# A minibinder on the helical face of a DUF6953 family protein

The binder covers a patch of its target, a DUF6953 family protein from Hyphomicrobiales, where a helix runs beside short strands and a loop. Small, mostly nonpolar side chains form the middle of this surface, with charged ones around the rim. All structures and binding outcomes here are computed, and none comes from an assay.

Target sequence: MAEADIDKQDGEHSVFEKAAKWMHEALQEKGYLDQGVAVASIRRLFGQDVTYQNENGNLAISKKVLKLFKKLTEDDFVWDKSDRAWKKRTARHKPGRQQD

Starting binder, a minibinder of 84 residues: NLALVLRLMLANPAFFDYVMDRYQEKMRRRGRLSRRVRRAFNRLIRLYLRYVASGGSAAEAAESEDFDEEFGDDDDFDFFNFLQ

In silico complex, binder last:
């Protein structure tokens, strides 16, 4: 219910697009983006709507933001599960987005 | 210490950015940090997010003695030394 209402507000480019772009640019700049840094940074910059509270009570990146971010990053970057961070893809990485 | 770092992050956007940039630069340069360092930073971020999610403000944190009790811990991790 509230999610649909959030998507329609203001009529400008959505804060979700702005947050995804920020994350993409941050990752491009350093070749590394920590998940926690991303959550804290986009919430501070773009407001509470770009995050959601997951089942454990922890703030996480909105699924809309993450979907847009994944489209922007395509195959140039990977998700490192052990480090909980996105990284620039290298020759050592396995095929696919997720790494161990 | 943790409570001081949290107050500064809440009150000062430039300090917030500094903490984030320094942590990520260290992660990028070394590939990965020790488990102790990662755990300390993850705790810092989680506590920051929990405080703002509860509706807490920078002004409230600056004036609250309960803030030091709640977020002041016995952890000897020196965030300021790490951030240099």

Each candidate makes one or more replacements in the incumbent, the best binder so far, and is compared with it.

## The target helix and its neighbours

The first candidate changes phenylalanine 16 to histidine. Phe16, in the binder's second helix, rests against the target's Ala40, Ser41 and Arg44. With this replacement, the binder likely ranks far below the incumbent, and no reliable bound structure emerges. Histidine is smaller and more polar, and probably makes a poor cover for the alanine and the hydrocarbon stem of the arginine.

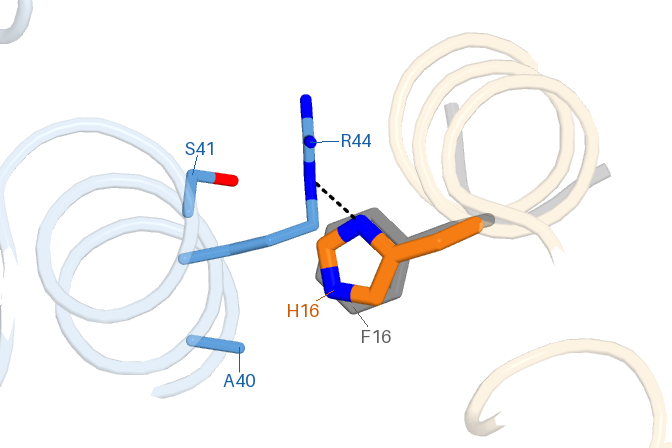
Phenylalanine 16 to histidine beside target Ala40, Ser41 and Arg44, with the old side chain gray, the new one orange and target residues blue. These views use one predicted model apiece and draw its polar contacts as dashes; the discussion ignores those that don't recur across predictions.

The next candidate pairs phenylalanine 16 to histidine with methionine 27 to lysine. Further along the same helix, Met27 lies against the target's Tyr32. In the model, the binder appears to bind much less tightly, and its placement is uncertain. The histidine alone could account for this, so little is learned about the lysine.

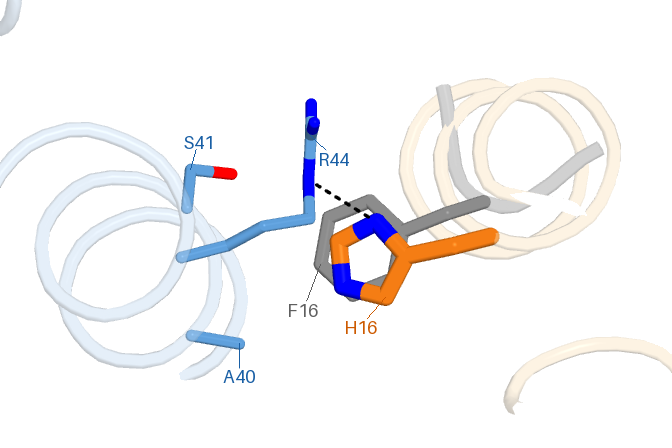
Phenylalanine 16 to histidine, with target Ala40, Ser41 and Arg44.

In the binder's third helix, phenylalanine 41 to lysine comes with alanine 53 to isoleucine. Phe41 touches the target's Val37, and Ala53 its Leu59. A large loss in affinity is predicted, with no dependable docking. A charge against valine or extra bulk against leucine could each be responsible.

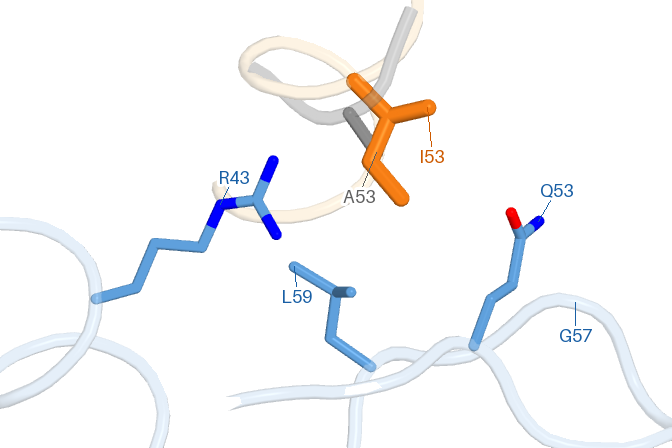
Alanine 53 to isoleucine, with target Arg43, Gln53, Gly57 and Leu59.

Leucine 4 to arginine now accompanies phenylalanine 16 to histidine. Leu4, in the binder's first helix, makes no lasting contact with the target. This candidate likely ranks far below the incumbent, again without a trustworthy complex. The arginine evidently does not offset the loss of Phe16.

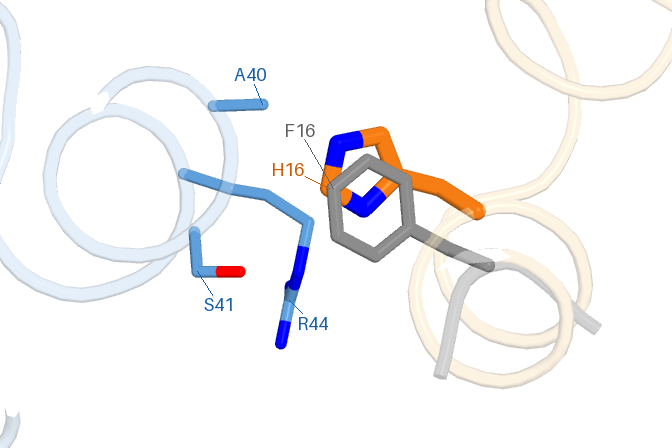
Phenylalanine 16 to histidine, facing target Ala40, Ser41 and Arg44.

Leucine 49 to glutamine alters a third-helix residue that nestles among the target's Val39, Ala40 and Leu59. The modelled binder appears to bind less tightly. Gln49 still reaches target Val39 and Leu59 but leaves Ala40, and its polar amide is probably a poorer match for these hydrocarbon side chains.

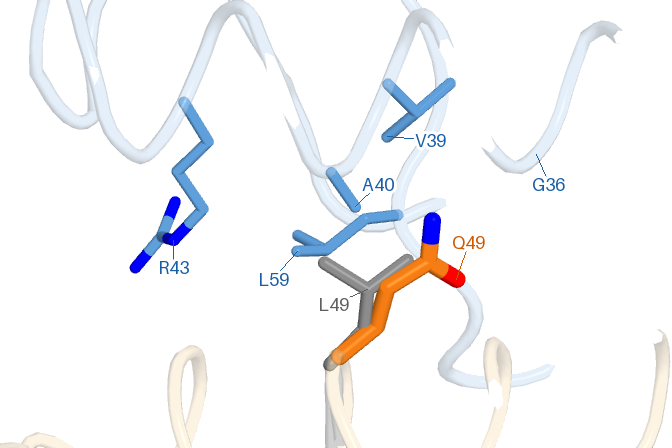
Leucine 49 to glutamine, with target Gly36, Val39, Ala40, Arg43 and Leu59.

Next door is tyrosine 48 to glutamine, where the original ring lies on the target's Ala40. The binder is expected to lose affinity relative to the incumbent. Gln48 only grazes that alanine, and the binder's Phe16 loses contact with target Ser41. This suggests that the tyrosine both covers the target and helps position Phe16.

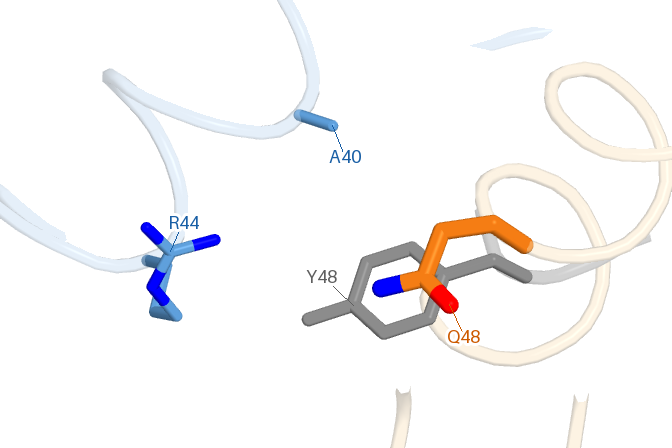
Tyrosine 48 to glutamine, with target Ala40 and Arg44.

## The strand, the loop and the rim

Tyrosine 23 to lysine is combined with glycine 31 to glutamine. The binder's Tyr23 leans on target Asp34, while Gly31, in a binder loop, just brushes target Asp83. The binder likely ranks far below the incumbent, and the complex is poorly defined. Lysine might have paired with the aspartate, but losing the ring's packing or the glycine's backbone freedom may cost more.

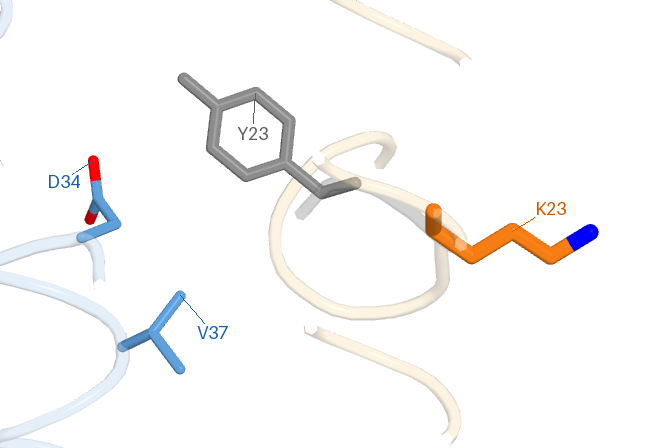
Tyrosine 23 to lysine, laid onto the earlier design's pose, with target Asp34 and Val37.

The following candidate carries aspartate 17 to glutamate, glycine 31 to alanine, arginine 38 to serine and phenylalanine 41 to tryptophan. The binder's Asp17 forms a salt bridge with target Arg44, Gly31 and Arg38 lie by target Asp83, and Phe41 meets target Val37. Predicted binding is much weaker, with no convincing bound arrangement. Removing a positive charge beside an aspartate is one possible cause, but no replacement is isolated.

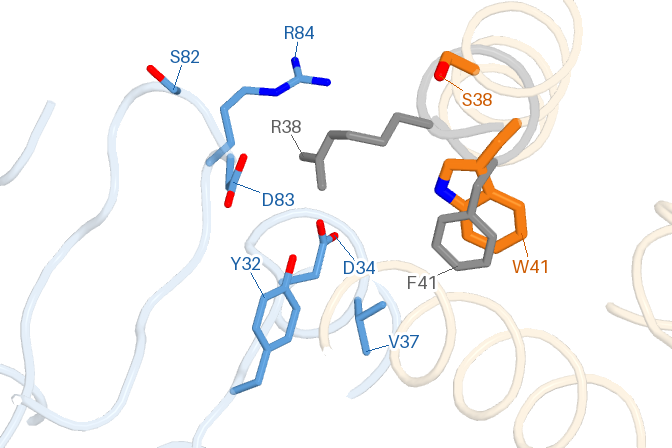
Arginine 38 to serine and phenylalanine 41 to tryptophan, with target residues including Asp34, Val37 and Asp83.

Another set joins phenylalanine 16 to valine, aspartate 21 to phenylalanine, glutamate 25 to methionine and phenylalanine 41 to leucine. The binder's phenylalanines sit on the target helix, and its two acids lightly touch target Lys30. The computed loss in affinity is large, and the docking is unresolved. Losing the ring at 16 is a plausible contributor, although the acids near the lysine and the ring at 41 disappear too.

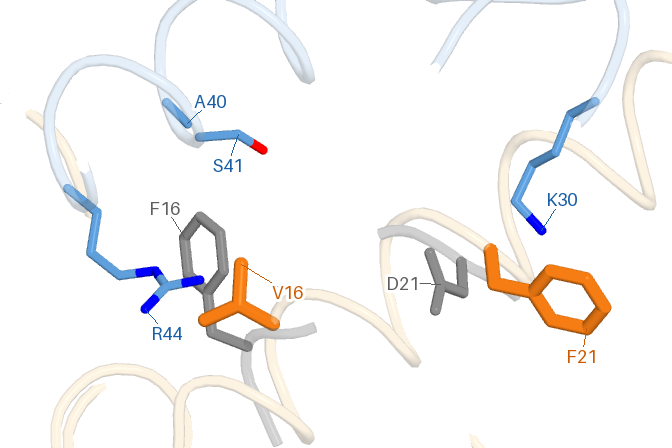
Phenylalanine 16 to valine and aspartate 21 to phenylalanine, laid onto the earlier design's pose, with target Lys30, Ala40, Ser41 and Arg44.

Glutamine 24 to asparagine arrives with arginine 32 to alanine, tyrosine 48 to phenylalanine and alanine 53 to isoleucine. The binder's Gln24 contacts target Tyr32, Leu33 and Val37 and hydrogen-bonds to the backbone of Asp34. Its Arg32 skims target Asp83, while Tyr48 and Ala53 meet target Ala40 and Leu59 respectively. The candidate likely ranks far below the incumbent and cannot be placed reliably. Ile53 has now appeared in two large predicted losses, but never alone.

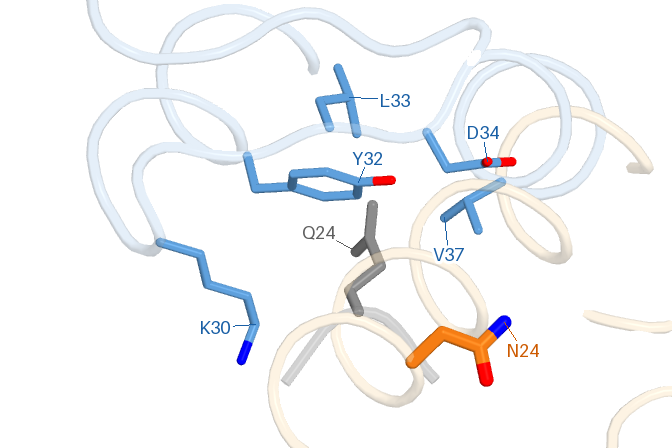
Glutamine 24 to asparagine, laid onto the earlier design's pose, with target Lys30, Tyr32, Leu33, Asp34 and Val37.

Arginine 28 to alanine is paired with phenylalanine 41 to tryptophan. The binder's Arg28 runs along target Lys30 and Tyr32, and Phe41 touches target Val37. The modelled binder appears to bind more tightly and becomes the incumbent, carrying both replacements forward. Ala28 retains only the lysine contact, while Trp41 keeps the valine and adds a hydrogen bond to target Asp34. That bond or the removal of a positive charge near the lysine could help, but their effects cannot be separated.

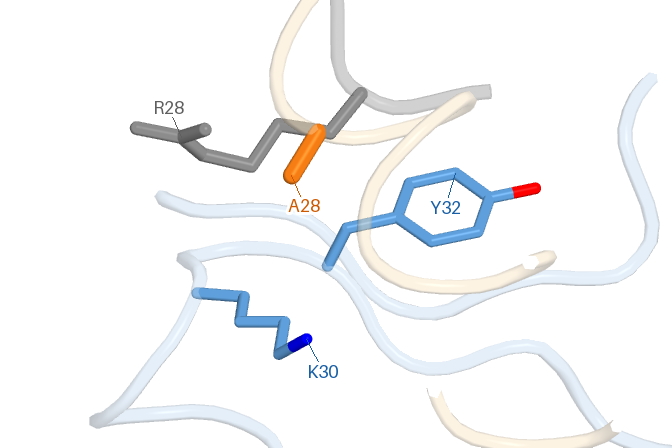
Arginine 28 to alanine, with target Lys30 and Tyr32.

The next replacement is glutamine 24 to threonine. In this incumbent, Gln24 touches target Lys30, Tyr32, Leu33 and Val37 and hydrogen-bonds to the backbones of Tyr32 and Asp34. Predicted affinity is about level, and the incumbent stays. Thr24 keeps only its packing with the lysine and tyrosine, but the binder's Trp41 now rests on target Asp34 and its Val52 on target Arg43. These gains may compensate, and the glutamine's hydrogen bonds seem dispensable in this setting.

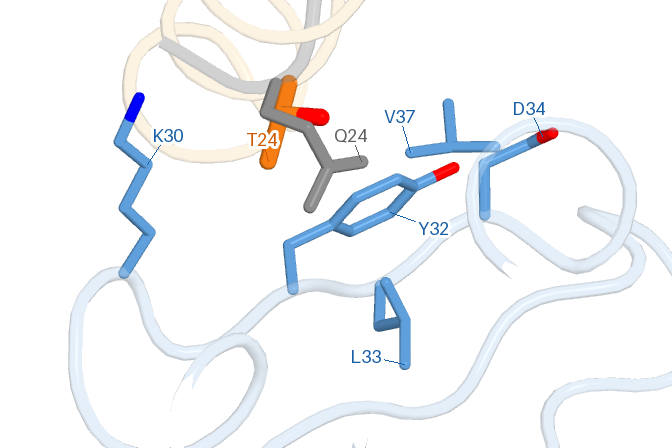
Glutamine 24 to threonine, with target Lys30, Tyr32, Leu33, Asp34 and Val37.

Alanine 28 to arginine comes with valine 37 to proline, leucine 47 to valine and glutamate 69 to lysine. The binder's Ala28 touches target Lys30; its Val37 and Leu47, in the third helix, and Glu69, in the fifth, have no persistent target contact. This candidate likely ranks above the incumbent, and all four replacements are kept. Arg28 still meets the lysine, the others remain off the interface, and the binder's Val52 gains target Arg43. The contacts explain little, and an effect on the binder's own shape is possible.

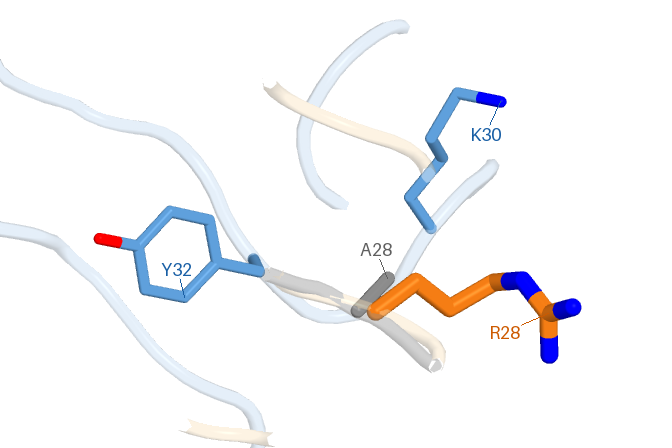
Alanine 28 to arginine, beside target Lys30 and Tyr32.

## The nonpolar patch and its border

Tyrosine 48 to lysine revisits the binder ring that covers target Ala40. In the model, the binder appears to bind much less tightly. Lys48 finds no stable contact, the binder's Phe16 loses target Ser41 and Arg44, and its Tyr23 loses target Asp34. As with glutamine, a flexible polar chain seems unable to provide the ring's support, and a positive charge near the target's arginines may add to the cost.

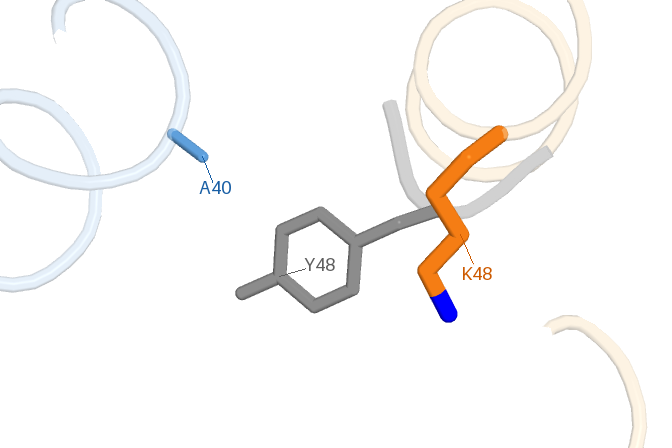
Tyrosine 48 to lysine, with target Ala40.

Phenylalanine 16 to serine is combined with aspartate 21, glutamate 25 and alanine 53 each to tryptophan. The binder's Phe16 covers target Ala40, Ser41 and Arg44, and Ala53 touches target Leu59. Both acids now form salt bridges with target Lys30, though Asp21 also sits near the like-charged target Glu29. A large drop in affinity is predicted, with no credible bound structure. Lost packing, lost charge pairs and added bulk may all contribute.

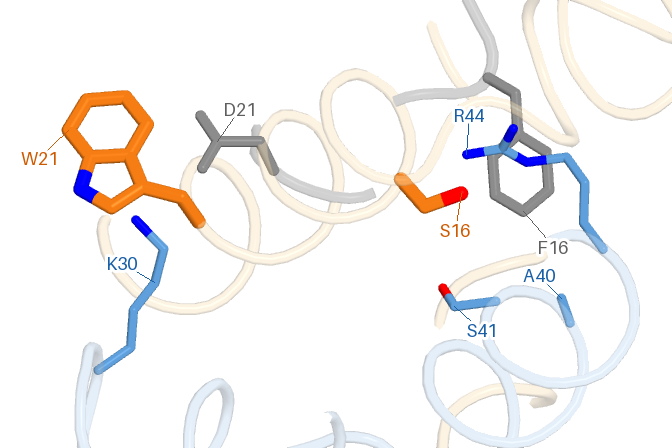
Phenylalanine 16 to serine and aspartate 21 to tryptophan, laid onto the earlier design's pose, with target Lys30, Ala40, Ser41 and Arg44.

Leucine 49 to isoleucine rearranges the side chain that meets target Val39, Ala40 and Leu59. The binder likely ranks below the incumbent. Like glutamine, Ile49 keeps the valine and leucine but misses the alanine. Since isoleucine is just as nonpolar, the site probably favors leucine's shape as well as its chemistry.

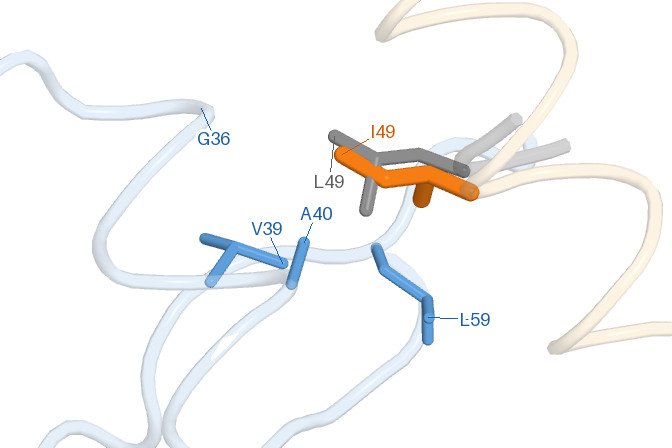
Leucine 49 to isoleucine, with target Gly36, Val39, Ala40 and Leu59.

Tryptophan 41 to phenylalanine changes a binder residue that hydrogen-bonds to target Asp34 and lies against both it and Val37. The modelled binder appears to bind more tightly and becomes the incumbent. Phe41 gives up the aspartate and settles on target Gly36 and Val37. The binder's Gln24, Arg28 and Ile45 gain packing on target Asp34, Tyr32 and Ala40 respectively. Meanwhile, Gln24 and Glu25 let go of target Lys30, and Gln24 loses its hydrogen bond to target Tyr32.

The smaller ring may seat the helix better over the glycine, which has no side chain to keep it at a distance. This also cautions against crediting tryptophan for the earlier paired gain, although the surrounding sequence has since changed.

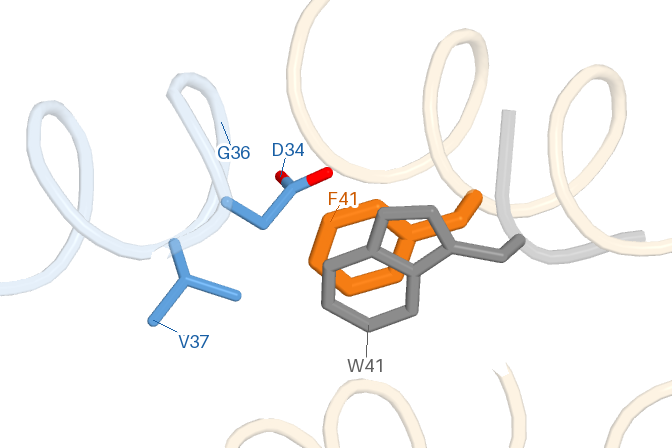
Tryptophan 41 to phenylalanine, with target Asp34, Gly36 and Val37.

Methionine 27 to leucine replaces a binder residue that now only skims target Tyr32. The binder is expected to lose affinity. Leu27 presses on target Tyr32 and Asp34, but the binder's Tyr23 loses that aspartate, and Gln24 and Arg28 lose the tyrosine. The branched side chain probably makes its own contacts at its neighbours' expense.

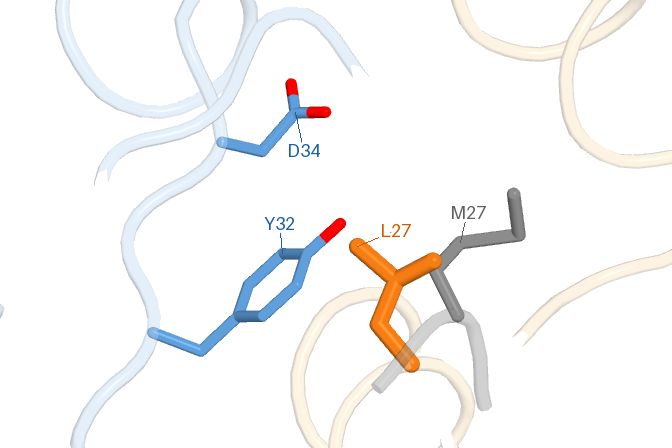
Methionine 27 to leucine, with target Tyr32 and Asp34.

Proline 13 to glutamate is combined with aspartate 17 to arginine, arginine 28 to glutamine and leucine 49 to serine. The binder's Pro13 grazes target Arg44, with which Asp17 forms a salt bridge. Its Arg28 lies on target Tyr32, and Leu49 now meets target Val39, Arg43 and Leu59. The candidate likely ranks below the incumbent.

Glu13 takes over the salt bridge, Arg17 just reaches target Leu45, and Gln28 keeps the tyrosine while hydrogen-bonding to the backbone of target Lys30. Elsewhere, the binder's Met9 backbone, Glu25 and Arg46 gain target Arg44, Lys30 and Asn58 respectively. However, Ser49 retains only target Leu59, and Phe41 leaves target Gly36. The polar gains may not repay the lost packing, though no single replacement can be blamed.

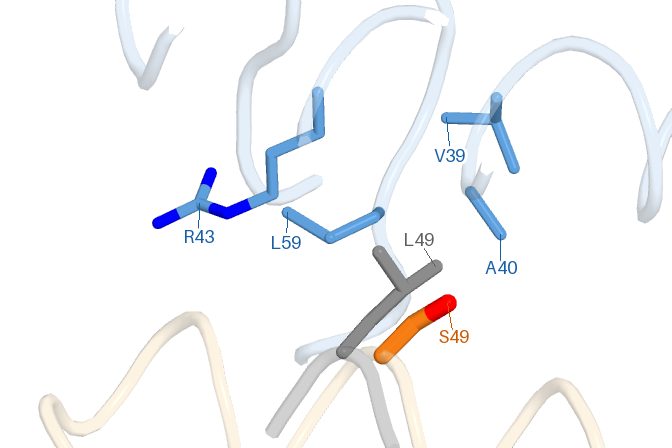
Leucine 49 to serine, with target Val39, Ala40, Arg43 and Leu59.

## What the target asks of a binder

The best design overall is the candidate that restores Phe41: NLALVLRLMLANPAFFDYVMDRYQEKMRRRGRLSRRPRRAFNRLIRVYLRYVASGGSAAEAAESEDFDKEFGDDDDFDFFNFLQ

It is predicted to rank far above the start, with a confidently modelled interface. With Arg28 and Phe41 both restored, it differs only by valine 37 to proline, leucine 47 to valine and glutamate 69 to lysine. These came together and none makes a steady target contact, so their benefit is presumably indirect.

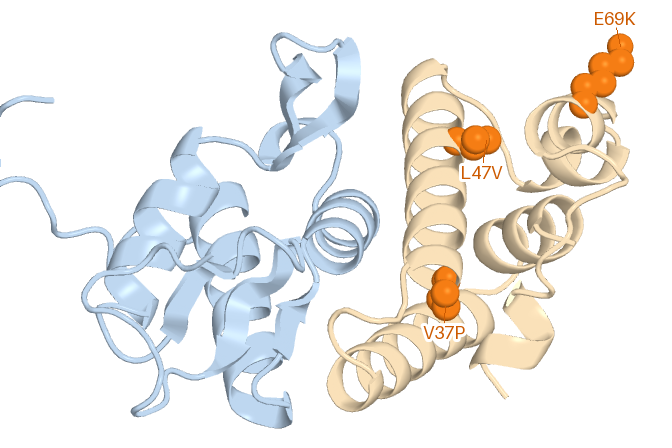
The final complex, with the target pale blue, the binder pale orange and side chains that differ from the start as orange spheres.

The predictions favor close nonpolar cover of the target helix. That means the binder's Phe16 over target Ala40, Ser41 and Arg44, Tyr48 on Ala40, Leu49 among Val39, Arg43 and Leu59, and phenylalanine in preference to tryptophan at 41, over Gly36 and Val37. The binder's Met20 and Ile45 complete this patch.

Along the target's Tyr32 to Asp34 strand, the favored binder has Tyr23, Gln24 and Arg28, with methionine preferred to leucine at 27 and threonine tolerated at 24 in the one setting tried. At the rim, its Asp17 pairs with target Arg44, Arg32 with target Asp80 and Asp83, and Arg38 with Asp83, although none of these salt bridges is tested alone.

The predictions disfavor small or polar substitutes for Phe16, flexible polar chains at 48, and even a close relative of leucine at 49. An added hydrogen bond or contact seems worth little here when it unsettles the packing around it.